Our target is EbfC, a nucleoid-associated protein from Borreliaceae: MAVNPLDFLKNMSSVKNNIDNIKKEISKITVCGKAGSNIVTIEMDGEFNVKKVSINKEFFDDLDNDAFEQMIKSALNDAVSKVKEEIKLKTMGVLPFGM

Our starting binder is a nanobody: QVQLVESGGGLVQAGGSLRLSCAASGSGAEIGIMGWYRQAPGKQRELVAAIASTGSAQYGDFVKGRFTISRGNAKNTVYLQMNSLSVEDTAVYYCAAQALSGLSFPKDYWGQGTQVTVSS

Co-folded model of the target and the binder:
């Protein structure tokens, strides 16, 4: 199968532009991971950067470190899961379920 | 295991409306994205609408504002309100859901499909 070199270069440029647009949409994602009925919340962006950590110490002034650590882990995993959902949602027109 | 049960399909006149429902059930499963795909005879399955656990939604281009996806309070149920139906909307509509897993890749599940037929 012969491929016109100029057409190949145009196709590669179009693919790069689509990828760059998807990356821009992903970078706009912001989610909030939560644990303990909002006792720990973590704000995370589409590149998986943690932007903010909030702790409501009114409920946990007397808690030990292990309980705190488990809530932070849970909130972080929740945030990561939500970012993955948002990314999948933005790509579903290109990559449907089961692909 | 997650099971998806669709309802609300049927026969409708052009210009009419239908509401599809899909409920996910299963032991211990957290459900992420839920949505609807459709497939007409001889055509490929295509995205109709999807909604994340966050409430964010996306629609196929052909929807053009006619359909609305929403999610029940428990997040295990999804609804598709379909308005201004035309003959081109005739297809089998499949519910799809992604079960969340913290230890492995998410798994995708499909319903059996519900027929929507739009008569002129």

Numbering runs sequentially along each chain, with no antibody scheme. The site is a helical stretch of the target, running from charged K82, E85, E86 and K88 to hydrophobic L89 and M92, plus loop residues P96 and F97. The binder's CDR2 hydrogen-bonds to the glutamates, I33 in CDR1 lies against the helix, and CDR3 and the framework meet F97.

All the structures and binding effects here are computed, not measured. We build each mutant on the best design so far, the reference, and compare the two. Mutations are always in the binder.

## Mutant 1

We begin with G32K in CDR1, Q58I in CDR2 and Q98S in CDR3. The glycine grazes target E85, while the glutamines rest on L89 and F97, respectively. This mutant's predicted grip is looser than before. The lysine packs against E85 and the other two keep their partners, but elsewhere binder I33 leaves F97, T54 leaves K82, and Y37 shifts its hydrogen bond from F97 to M92. That rearrangement may be the cost.

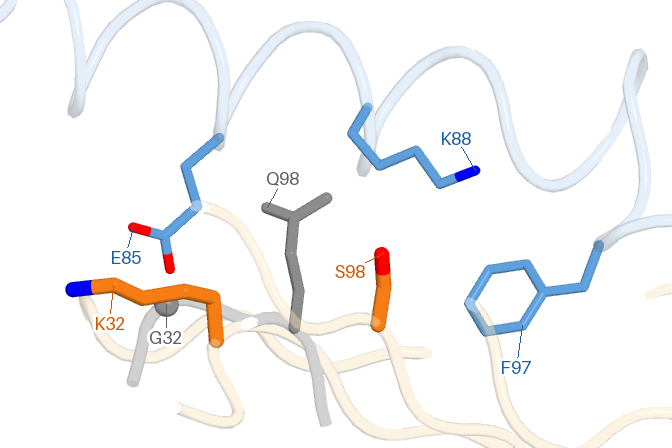
Q98S and G32K near target E85, K88 and F97, with old side chains gray, new ones orange and target residues blue. Only one of the repeated predictions is pictured each time, with dashes for its possible hydrogen bonds; the description keeps to bonds found in a majority of the models.

## Mutant 2

Next come A52S and T54Q in CDR2, with Q98E. A52 brushes target E85 and L89, T54 touches K82 and hydrogen-bonds to E86, and Q98 lies on F97. Once these mutations are made, the binder is expected to grip more tightly than the reference. S52 adds a hydrogen bond to E86, Q54 keeps one while packing against it, and E98 forms a salt bridge with K88. Better polar pairing probably helps, though we cannot divide the credit. We carry all three forward.

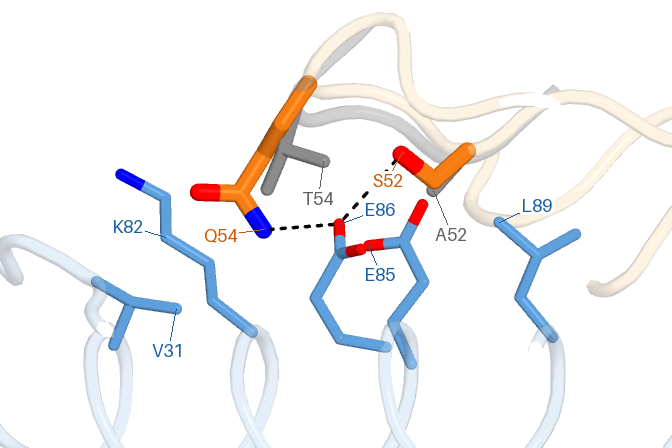
T54Q and A52S near target K82, E85 and E86.

## Mutant 3

Now take S52T, Q54H and E98Y, replacing two hydrogen-bond partners of target E86 and a salt-bridge partner of K88. The modelled hold is neither tighter nor looser. T52 loses its hydrogen bond but reaches L89, H54 still bonds to E86, and Y98 lies against K88. Added packing may offset the lost polar contacts. The reference stays.

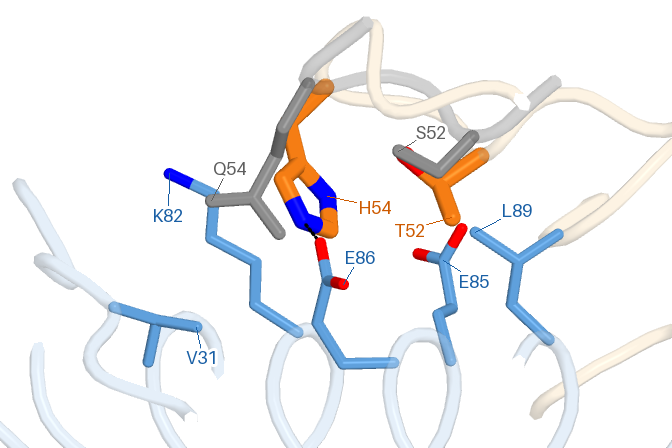
Q54H and S52T near target K82, E85, E86 and L89.

## Mutant 4

Consider I33D, with S53G and S56R in CDR2. I33 nestles among target E85, K88, L89 and M92, while the serines hydrogen-bond to E85 and E86, respectively. From what the model says, this combination likely diminishes binding greatly. No reliable pose emerges, so we can only infer a cause: aspartate would put a charge against hydrophobic side chains and beside acidic E85.

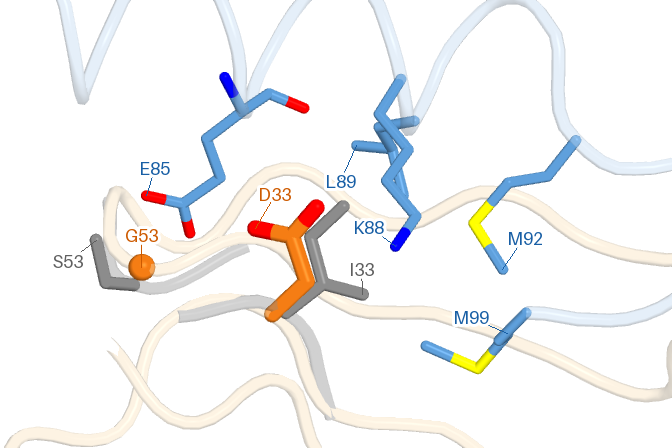
I33D and S53G laid onto the earlier pose, near target E85, K88, L89 and M92.

## Mutant 5

I33N, S52K and S53N replace that same isoleucine and the serines bonded to target E86 and E85. For predicted binding, the set is highly detrimental. The model cannot place the binder with confidence. Losing hydrophobic packing and crowding the helix are both plausible explanations.

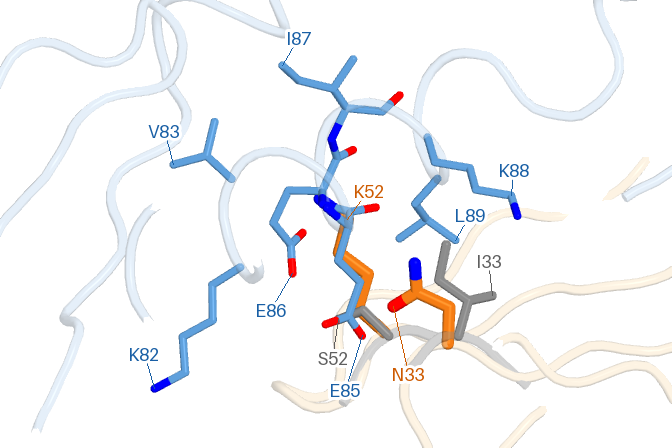
I33N and S52K laid onto the earlier pose, near target E85, E86 and L89.

## Mutant 6

Here we pair S52K with S104W in CDR3. S52 touches target E85 and E86, whereas S104 has no lasting contact. The computed grip is far looser than before, and the pose is uncertain. Lysine might seem suited to two glutamates, but it may simply be too long for this spot. We cannot exclude an effect of the tryptophan.

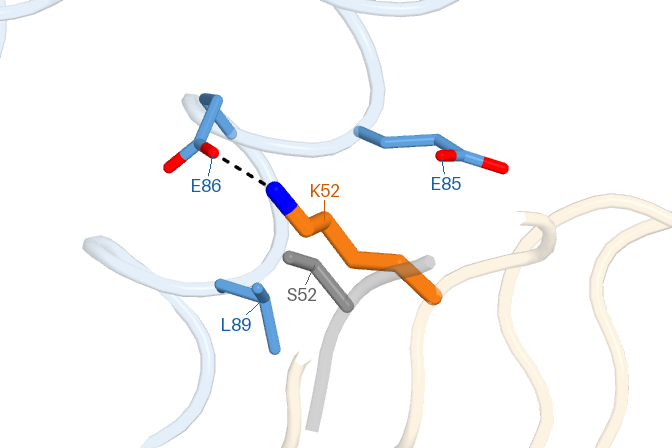
S52K near target E85, E86 and L89.

## Mutant 7

S52H, Q54Y and S56R each replace a hydrogen-bond partner of target E86. With these in place, the binder is predicted to grip far more loosely than the reference. It finds no convincing position, perhaps because bulkier side chains cannot all gather around one carboxylate.

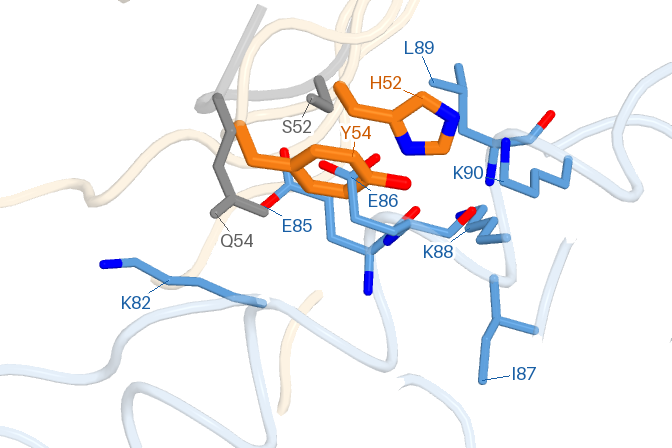
Q54Y and S52H laid onto the earlier pose, near target K82, E85 and E86.

## Mutant 8

We turn to Q54H, Q58N and S104D. Q54 contacts target K82 and E86, Q58 rests on L89, and S104 has no regular partner. The effect on the modelled hold: about none. N58 gains a hydrogen bond to the L89 backbone, but binder positions 52 and 54 lose theirs to E86, and D104 stays unengaged. Gains and losses may cancel, and we keep the reference.

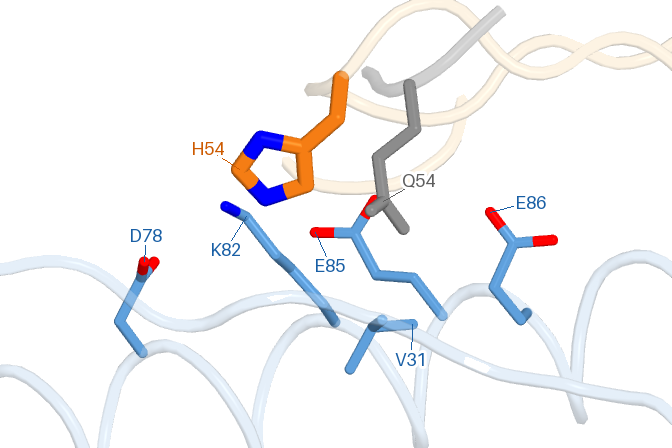
Q54H near target K82, E85 and E86.

## Mutant 9

Now G32L accompanies Q58N. The glycine skims target E85, and the glutamine leans on L89. According to the model, the pair likely enhances binding. L32 packs against E85, and N58 bonds to the L89 backbone. In the framework, Y37 gains contacts with target M92 and P96, and L47 with G93. The shorter amide may let the binder settle closer, but mutant 8 shows those same N58 and framework contacts without improving, so the leucine or the preserved E86 bonds may matter too. We keep both mutations.

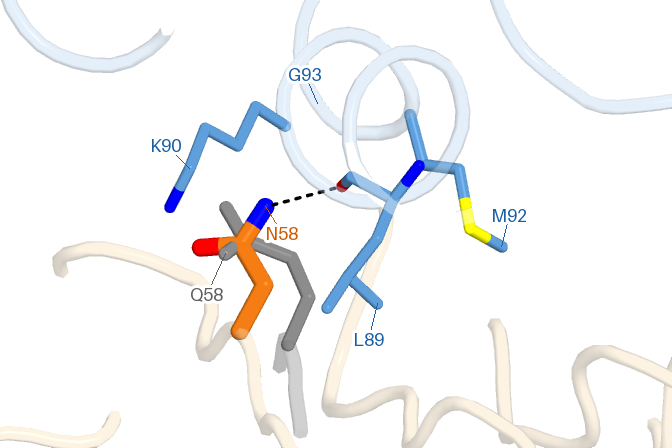
Q58N near target L89, M92 and G93.

## Mutant 10

S52D and A96V alter a serine bonded to target E86 and a CDR3 alanine touching F97. For binding, they are predicted to be severely detrimental, leaving no dependable pose. Target E85 and E86 would probably repel aspartate, and valine may crowd F97.

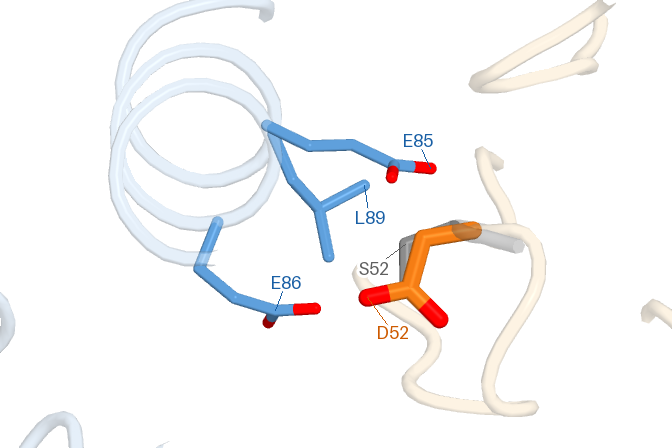
S52D laid onto the earlier pose, near target E85, E86 and L89.

## Mutant 11

Next are S56H and D108V. S56 bonds to target E86, while D108 in CDR3 makes a salt bridge with K88, touches F97 and bonds to the G98 backbone. The expected grip is much looser than before. We have no trustworthy new contacts, but valine can supply neither of aspartate's polar interactions, and histidine may fit poorly beside E86.

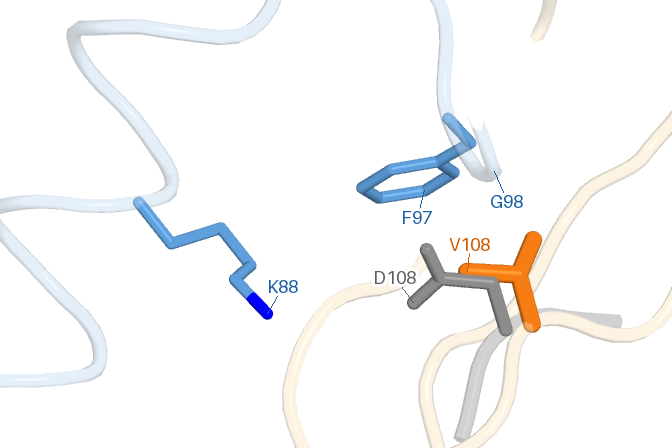
D108V near target K88, F97 and G98.

## Mutant 12

I51L changes a CDR2 residue that scarcely reaches target L89, while S52A and E98Q return partners of E86 and K88 to their starting identities. Once these are made, the modelled binder grips far more loosely than the reference, with no clear pose. Losing a hydrogen bond and a salt bridge probably contributes. Yet the starting design docks without them, so I51L or the changed surroundings may also matter.

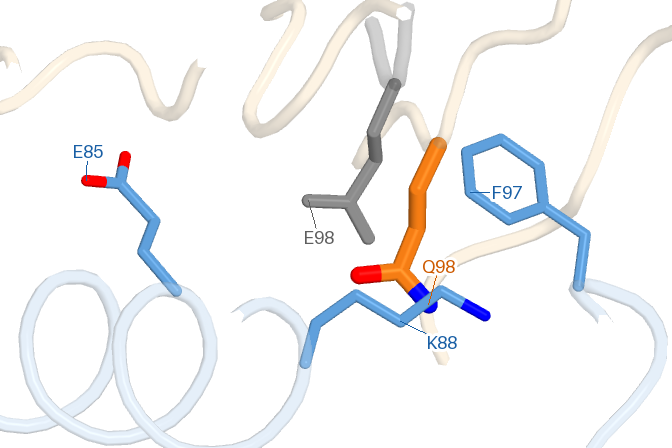
E98Q near target E85, K88 and F97.

## Mutant 13

Take A57K in CDR2, with L103G and F105P in CDR3. A57 only grazes target L89, and the others make no sustained contact. The predicted effect on the hold: tighter. The new residues engage the target no more than the old, so contacts do not explain this, though glycine and proline might reshape CDR3. All three join the reference.

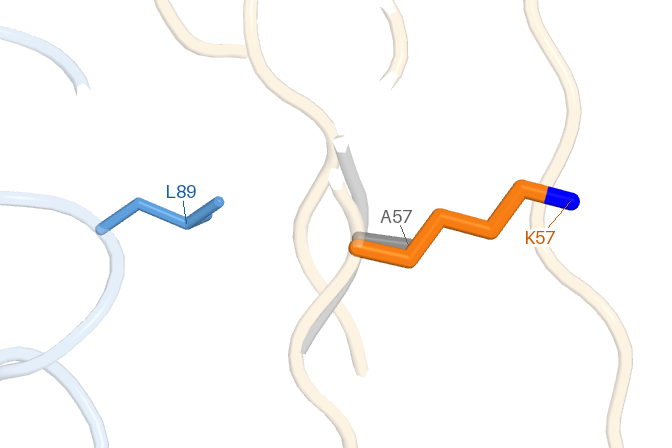
A57K near target L89.

## Mutant 14

S52K and E98Y replace the serine bonded to target E86 and the glutamate paired with K88. The model says they likely weaken binding sharply, and it settles on no pose. Tyrosine at 98 is tolerated in mutant 3, whereas every mutant carrying S52K fares badly, so suspicion falls on the lysine.

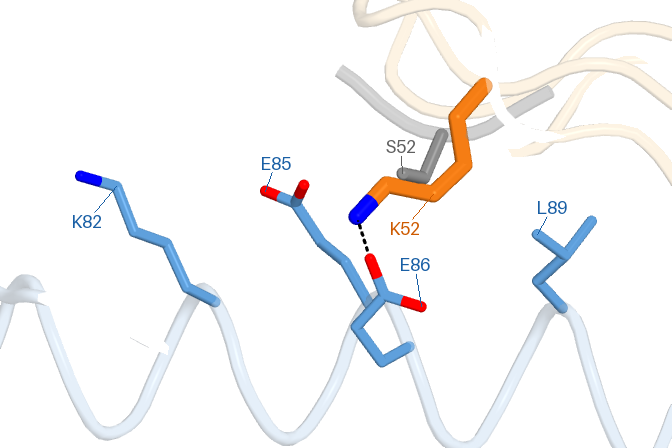
S52K near target K82, E85, E86 and L89.

## Mutant 15

Now we try I33F, S56L and K57R. I33 sits against the target helix, S56 bonds to E86, and K57 brushes L89. For computed binding, the trio is strongly detrimental, and placement is unreliable. The aromatic ring may be too bulky, and leucine's side chain cannot hydrogen-bond to E86.

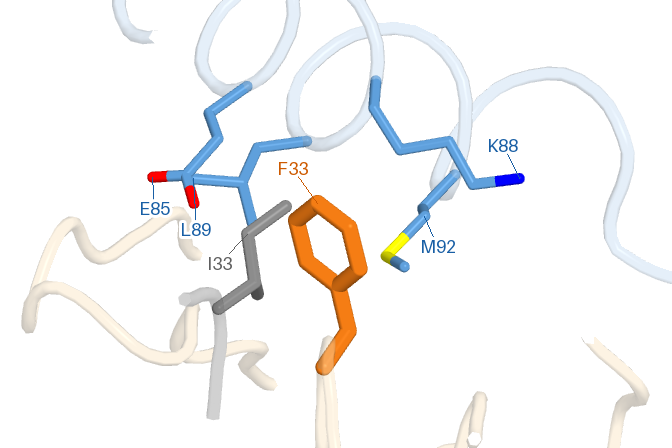
I33F near target E85, K88, L89 and M92.

## Mutant 16

S52G, S56Y and N58Y replace the serines bonded to target E86 and the asparagine bonded to the L89 backbone. The predicted grip is far looser than before, with no credible pose. Glycine removes a hydroxyl, and the tyrosines may overfill spaces suited to short side chains.

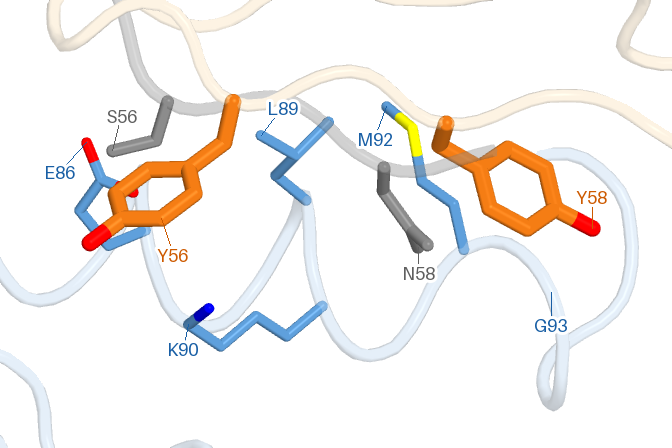
N58Y and S56Y near target E86, L89 and M92.

## What the predictions favor

Our best design is mutant 13: QVQLVESGGGLVQAGGSLRLSCAASGSGAEILIMGWYRQAPGKQRELVAAISSQGSKNYGDFVKGRFTISRGNAKNTVYLQMNSLSVEDTAVYYCAAEALSGGSPPKDYWGQGTQVTVSS

It carries G32L, A52S, T54Q, A57K, Q58N, Q98E, L103G and F105P. Its predicted binding is far better than the starting design's, with moderate confidence in the interface.

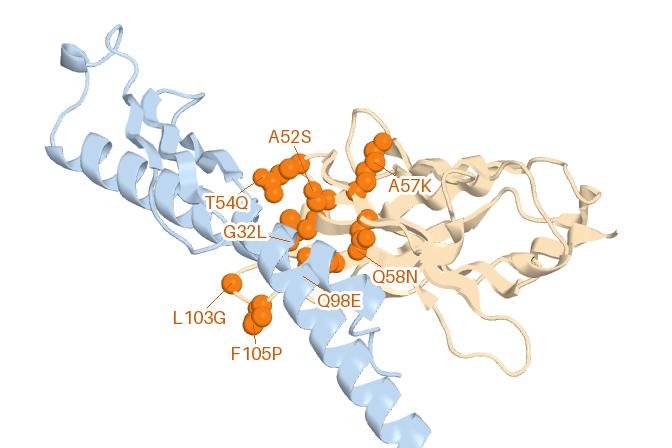
The final complex, with the target pale blue, the binder pale orange and side chains that differ from the start as orange spheres.

So what does this target want? The predictions favor hydrogen-bond donors facing its E85 and E86: small serines at binder positions 52, 53 and 56, with room for glutamine at 54. They favor acidic residues at 98 and 108 around target K88, and leucine at 32 together with asparagine at 58. Binder I33, Y37, L47 and A50 cover the hydrophobic patch around target M92, while A96 and W110 meet F97.

They disfavor combinations that put bulk or charge at binder position 52, enlarge 56, make 33 polar or aromatic, or remove the acid at 108. Because every mutant changes several residues, each of these single-position preferences remains an inference.